Nanobody variants against a bacterial ParE-like toxin domain

The site on this bacterial ParE-like toxin domain-containing protein posed a problem of mixed chemistry. Arginine and glutamine side chains lay along a helix beside proline and aromatic rings, so a binder had to cover nonpolar surface while compensating polar groups for the water they lost.

Target sequence: MKHLTLPRFWQCYHQLPKEIQALADKNYELLKVDPYHPSLHFKKVGRRKQLQSVRVGDSYRALGVEKSEGIVWFWIGTHGDYDAILAQK

Starting nanobody (VHH): DVQLVESGGGLVQAGGSLRLSCAASGFTFSNSSMYWGRQAPGKGREWVSGIKFSDGSTAYASSVKGRFTISRDNAKNTLYLQMNNLKPEDTALYYCAKFRFTKIDSDYWGQGTQVTVSS

Here is the predicted structure of the unmutated complex.
């Protein structure tokens, strides 16, 4: 499974606390070798889009869109903002 | 309507400098996070540098850190990218972008300005 990132993902990433950036890096490496590791909570979310979600610590989440050969990550941020995004119709 | 118009690109020799401008309209500039991206021929879009509206903090891709400087002028609704010590691998279409919270997988971005660095 391929993992790609949009430029907007990096805009979000670089605004995170440094410790969260480091944890996101660690979780990305784990996602590549053991995507079903329990700490990732890698799962489909949302109703009408092929959204994928990964947990980054207790308070942060990442979002991607499933494509034919992989996932394109477009956002990372707080759990509160994640809930607001998923609540959008 | 949101408009982003990039300028300042051109042909420059390696080691040279350019300053890109992005004139913005149609939104409250000071309340928006903005960034520069680039796309080389045959490659995907790459995030280059961004600025956060809330505290003005800046960040850079490792490939440009120390050489490029992002800034903004809220009075002129303009985002800048000062590019120093340019390298041939910096050759790309450079575009500015406004974070679009209402779209999950896209932002507003301009048409871009071409930067070509000759060796």
């Amino acid at each position: 499974m391929k993992h790609l990132t949009l430029p907007r993902f990096w805009q979000c990433y670089h605004q995170l606390p440094k410790e969260i950036q480091a944890l996101a890096d660690k979780n990305y490496e784990l996602l590549k070798v053991d995507p079903y590791h329990p700490s990732l909570h890698f799962k489909k979310v949302g109703r009408r889009k092929q959204l994928q979600s990964v947990r980054v610590g207790d308070s942060y989440r990442a979002l991607g869109v499933e494509k034919s050969e992989g996932i394109v990550w477009f956002w990372i941020g707080t759990h509160g903002d994640y809930d607001a995004i998923l609540a959008q119709k | 309507d949101v408009q982003l118009v990039e300028s300042g690109g051109g042909l420059v020799q390696a080691g040279g400098s350019l300053r890109l401008s992005c004139a913005a309209s149609g939104f409250t500039f000071s309340n928006s996070s903005m960034y520069w991206g680039r796309q080389a021929p045959g490659k995907g879009r790459e995030w280059v540098s961004g600025i956060k509206f809330s505290d003005g903090s800046t960040a850079y891709a490792s490939s440009v850190k120390g050489r490029f400087t992002i800034s903004r002028d809220n009075a002129k609704n303009t985002l800048y990218l000062q590019m120093n010590n340019l390298k041939p691998e910096d050759t790309a279409l450079y575009y500015c972008a406004k974070f679009r919270f209402t779209k999950i997988d896209s932002d507003y971005w301009g048409q871009g300005t071409q930067v070509t660095v000759s060796s």

All structures were computed, and every verdict on binding came from a prediction about the interface, with nothing measured. Residues were numbered sequentially along each chain, not by an antibody scheme. Each round altered the parent, meaning the best design up to then.

Round 1. I51V + K52Q changed the binder's CDR2, where I51 had grazed target Q11 and K52 had rested against target Q15. The variant was a poorer predicted binder and was dropped. It could not be placed reliably on the target. Losing the long lysine side chain may have mattered, but neither substitution was tested alone.

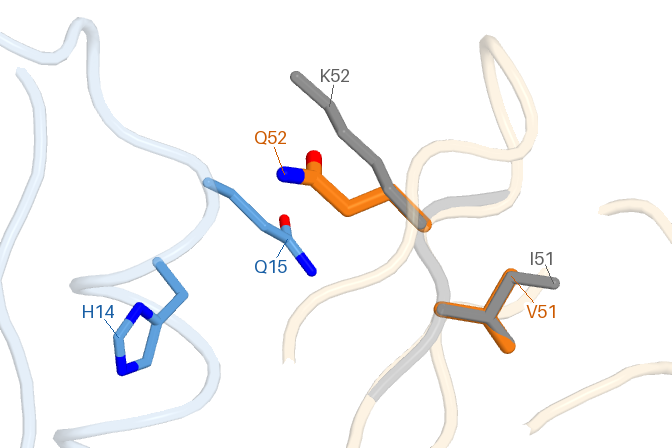
I51V + K52Q overlaid on the parent's pose near target H14 and Q15, with old side chains gray, new ones orange and target residues blue. Only one of the repeated predictions is pictured each time, with dashes for its possible hydrogen bonds; only those that persist from model to model count as bonds in the text.

Round 2. Y35S + I104T put small hydroxyl side chains in CDR1 and CDR3. Y35 had lain against target R8 and Q11, while I104 had met target L51 and F74 and hydrogen-bonded to R8 through the backbone. The result was a far poorer predicted binder, and the parent stayed. No dependable complex emerged to show which substitution was responsible.

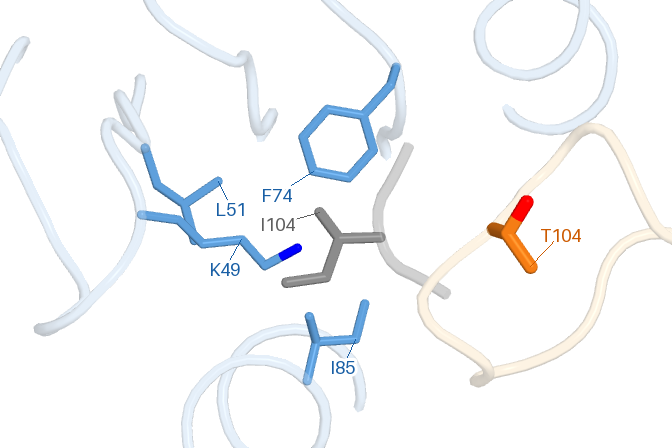
I104T on the parent's pose, among target K49, L51, F74 and I85.

Round 3. D107T replaced the CDR3 aspartate that had sat against target R8 and formed a salt bridge with it. This alone made a far poorer predicted binder, which was discarded. Its placement was uncertain, but neutral threonine cannot balance the positive charge of a guanidinium group, so loss of the salt bridge was the likely cause.

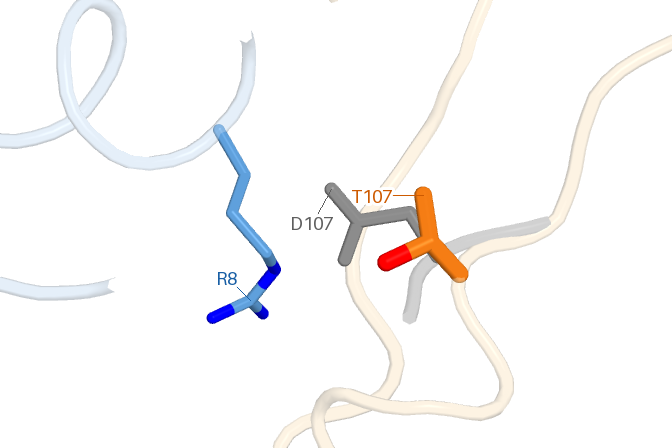
D107T on the parent's pose, beside target R8.

Round 4. G50A + S106G altered two lightly engaged residues: G50 in CDR2 had brushed target Q11, and S106 in CDR3 had brushed target R8. The parent was kept, as this was a far poorer predicted binder. No reliable pose resulted, and such faint contacts did not explain the loss. Adding or removing glycine may have disturbed loop shape.

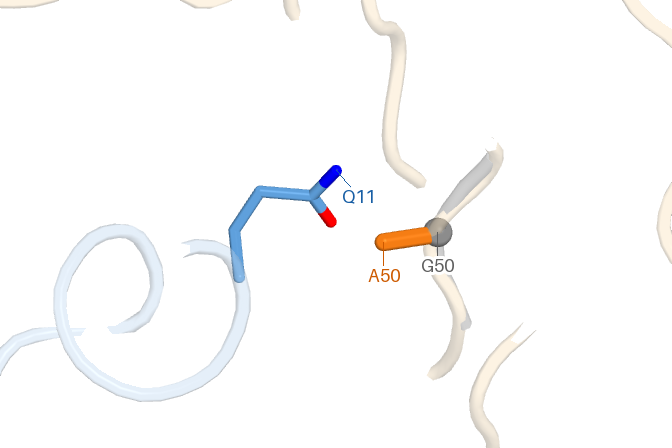
G50A on the parent's pose, near target Q11.

Round 5. I51Y placed an aromatic residue in CDR2, where isoleucine had only skimmed target Q11. It was a better predicted binder and became the parent. Y51 made backbone hydrogen bonds with target Q11 and Q15. Binder S33 also gained a hydrogen bond to Q11, and binder F101 reached target D81 and A84. The benefit probably came from how the loops settled, more than from the ring touching the target.

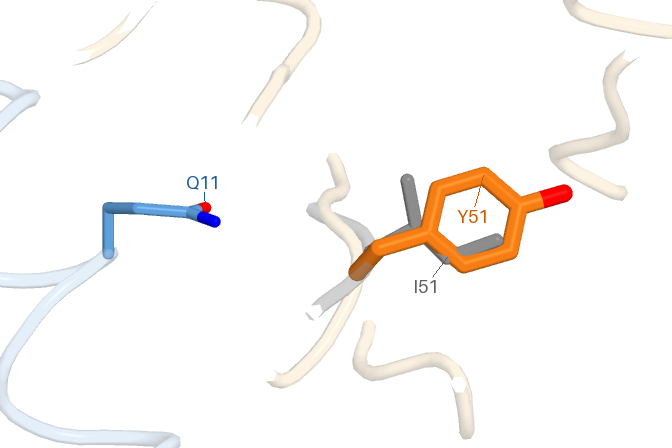
I51Y with target Q11.

Round 6. F99Y added a hydroxyl to the CDR3 ring that had pressed against target R8 and C12. A far poorer predicted binder resulted, so F99 stayed. The variant had no trustworthy pose. The ring plausibly occupied a snug space where a hydroxyl would clash, or shed water without finding a hydrogen-bond partner.

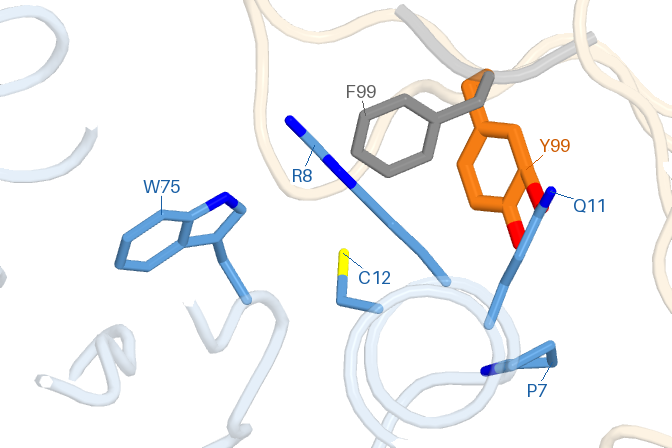
F99Y among target P7, R8, Q11, C12 and W75.

Round 7. F101L + T102N changed neighbors in CDR3. F101 had covered target D81, A84 and I85, and T102 had just reached target Q88. The pair gave a better predicted binder and was carried forward. L101 kept the contact with D81, while N102 lightly touched I85. This reduced packing did not account for the gain, and neither substitution could be credited separately.

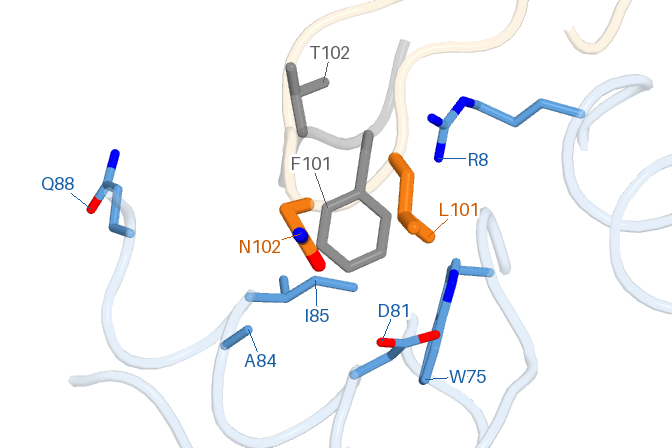
F101L + T102N with target R8, W75, D81, A84, I85 and Q88.

Round 8. N102T + D105F restored threonine where N102 had grazed target I85, and replaced a CDR3 aspartate with no lasting target contact. The variant was neither a better nor a poorer predicted binder, so the parent stood. T102 met target Q88 and F105 lay against target L6 and V65, but binder I104 left target L51. Gains and losses may have cancelled.

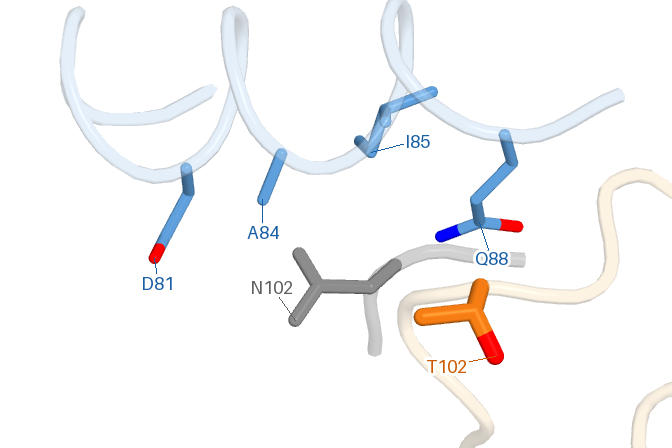
N102T near target D81, A84, I85 and Q88.

Round 9. Y35G + D105E removed the CDR1 ring that had contacted target P7, R8 and Q11, and lengthened the unengaged CDR3 acid. This variant, a better predicted binder, took over as parent. G35 had no steady partner, while E105 made a backbone hydrogen bond with R8. Binder F99 exchanged target C12 for P7, binder L101 gained target Q11 and C12, and binder I104 came away from target L51 and F74. Removing the ring may have let CDR3 settle against the helix, though the two effects were not separated.

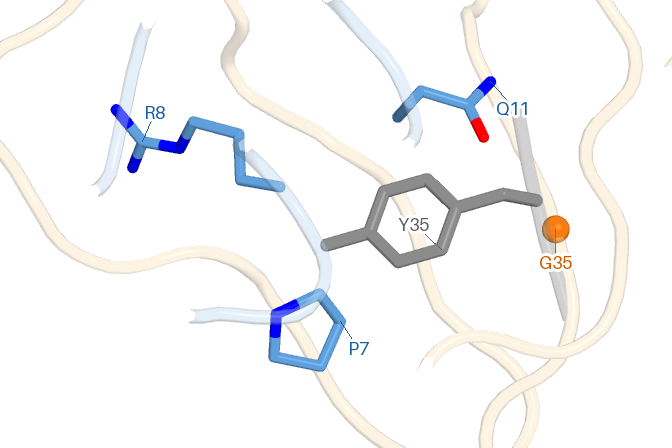
Y35G beside target P7, R8 and Q11.

Round 10. R100E + L101H reversed a CDR3 charge and exchanged leucine for a polar ring. R100 had made a backbone hydrogen bond with target R8; L101 had made one with target W75 and nestled against target Q11 and C12. The variant was a far poorer predicted binder and was set aside. Both backbone bonds survived, but H101 lacked leucine's packing, binder F99 lost target P7, and binder N102 lost its contacts with target W75 and I85. Binder I104 picked up target R8, F74 and I85. Disrupted packing was a plausible cause, although the charge reversal could have contributed.

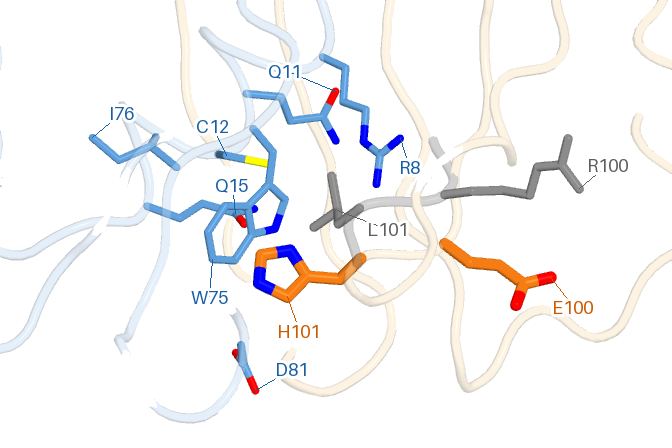
R100E + L101H among target R8, Q11, C12, Q15, W75, I76 and D81.

Round 11. N102L replaced a CDR3 asparagine that had hydrogen-bonded to target W75, leaned on target D81 and I85, and made a backbone bond with target Q88. Predicted binding was about unchanged, and N102 was retained. Leucine kept all but the W75 bond. Binder I104 gained target F74 and I85, while binder E105 lost its bond to target R8. Added nonpolar contact may have offset the missing hydrogen bonds.

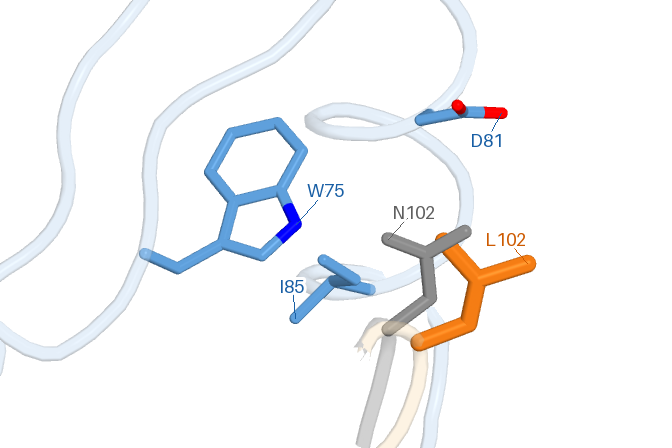
N102L with target W75, D81 and I85.

Round 12. Y51Q + K52V altered CDR2, where Y51 by now only brushed target Q11 and K52 still lay along target Q15. Together they made a far poorer predicted binder, leaving the parent in place. No credible complex was obtained. As in round 1, a loss accompanied replacement of K52, suggesting that its reach or charge mattered, although position 51 changed both times.

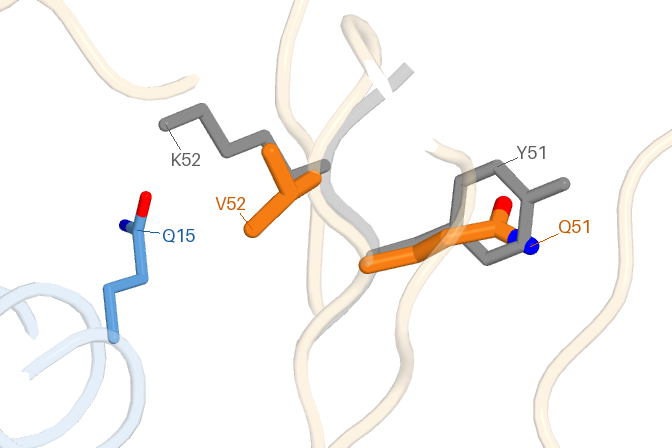
Y51Q + K52V on the parent's pose, near target Q15.

Round 13. N102D + D107I moved a negative charge within CDR3. N102 had engaged target W75, D81, I85 and Q88, and D107 had paired with target R8. This far poorer predicted binder was not kept. Its pose was unresolved, but isoleucine could not form the salt bridge, and D102 may also have been repelled by target D81.

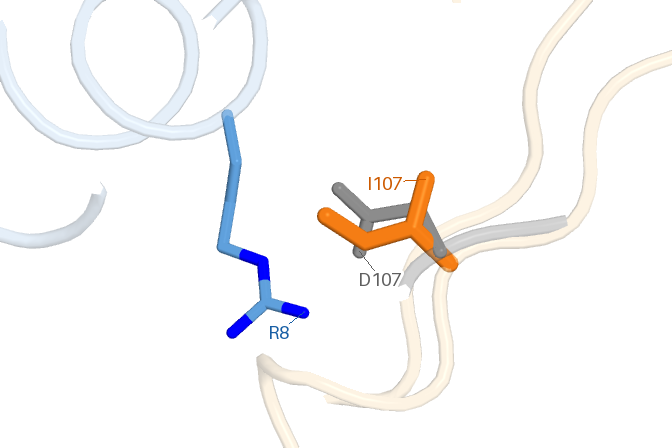
D107I on the parent's pose, beside target R8.

Round 14. Y51R + D107E put a positive charge where Y51 had skimmed target Q11, and extended the acid paired with target R8 by one methylene. The outcome was a far poorer predicted binder, and the parent remained. No secure placement was found. The salt bridge may have required aspartate's shorter reach, but the new arginine could equally have been responsible.

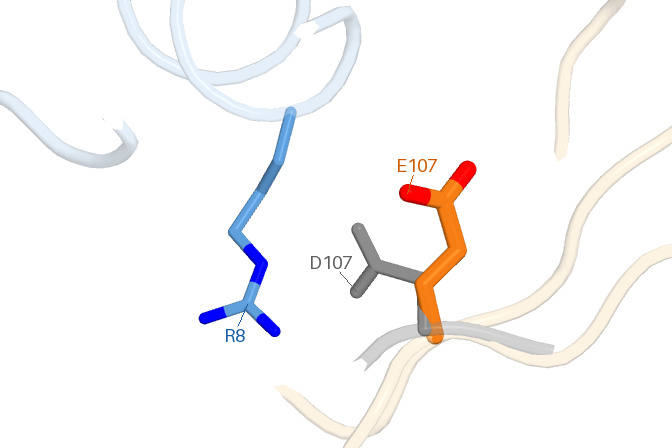
D107E on the parent's pose, with target R8.

Round 15. G50L + L101D added bulk where G50 had grazed target Q11, and charge where L101 had contacted target Q11, C12 and W75. The variant was rejected as a far poorer predicted binder. It gave no reliable structure of the complex. Crowding at position 50 would fit round 4, and a penalty for polarity at 101 would fit round 10, but neither was isolated.

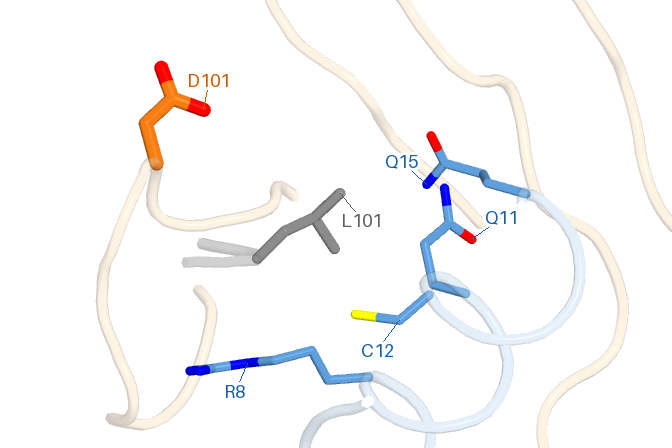
L101D on the parent's pose, among target R8, Q11, C12 and Q15.

Round 16. M34F + Y51I enlarged a CDR1 residue that had a backbone hydrogen bond with target Q11, and restored isoleucine where Y51 had lightly touched that same glutamine. Being a poorer predicted binder, the variant did not replace the parent. Both local contacts persisted, yet binder N102 lost its hydrogen bond to target W75 and its contact with target I85. The effect seemed to have travelled through the nanobody to CDR3.

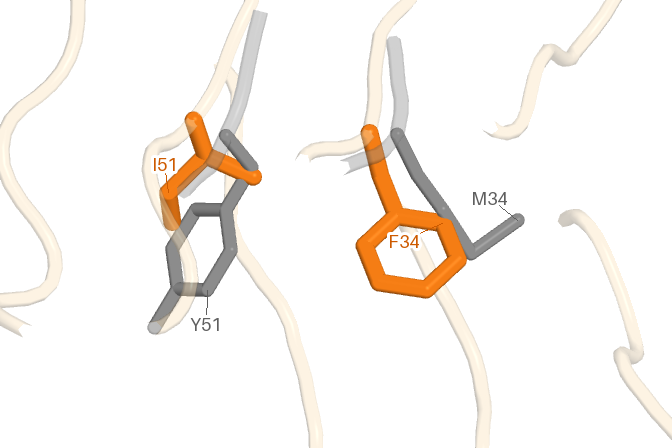
M34F + Y51I, with no target residue near enough to be drawn.

Round 17. Y51D exchanged the CDR2 ring, in marginal contact with target Q11, for a small acid. It was a comparable predicted binder, and the parent was retained. D51 made a backbone hydrogen bond with Q11. Tolerance of so different a side chain suggested that backbone placement mattered more here than aromatic character.

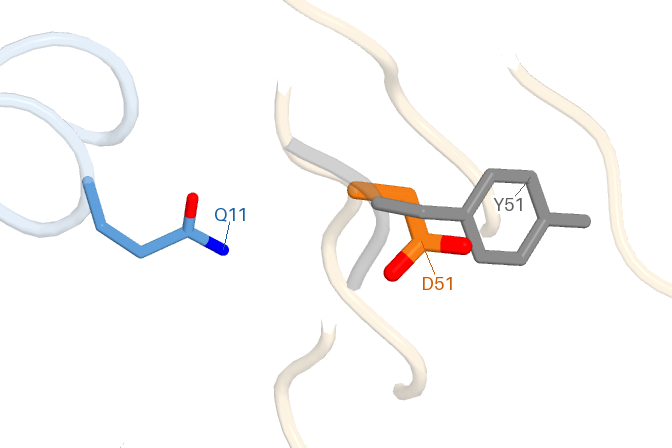
Y51D with target Q11.

The best design overall came from round 9 and carried Y35G + I51Y + F101L + T102N + D105E. It was a far better predicted binder than the start, with moderate confidence in its modelled interface.

Final sequence: DVQLVESGGGLVQAGGSLRLSCAASGFTFSNSSMGWGRQAPGKGREWVSGYKFSDGSTAYASSVKGRFTISRDNAKNTLYLQMNNLKPEDTALYYCAKFRLNKIESDYWGQGTQVTVSS

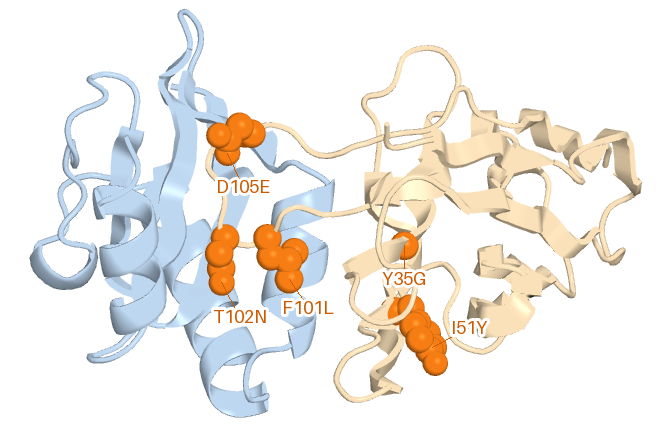
The whole final complex, with the target pale blue, the binder pale orange and side chains that differ from the start as orange spheres.

The predictions favored a binder built around target R8 and Q11. The clearest preferences, each supported by a single substitution, were binder D107 for the salt bridge with R8 and an unhydroxylated ring at F99 against the helix. Binder R100, K103 and E105 added backbone hydrogen bonds with R8, while binder S33, M34 and W47 hydrogen-bonded to Q11. Framework W47 and W109 covered target P7, and W47 and CDR2 A59 met target H14, though these residues were never varied.

Less certainly, paired substitutions favored glycine at binder positions 35 and 50, lysine at 52 beside target Q15, leucine at 101 against target Q11 and C12, and glutamate at 105. Position 51 did better with tyrosine than isoleucine and also accepted aspartate, while 102 accepted asparagine or leucine. The predictions argued against removing the charge at 107 or adding a hydroxyl at 99, and probably against enlarging 50, replacing K52 or making 101 polar.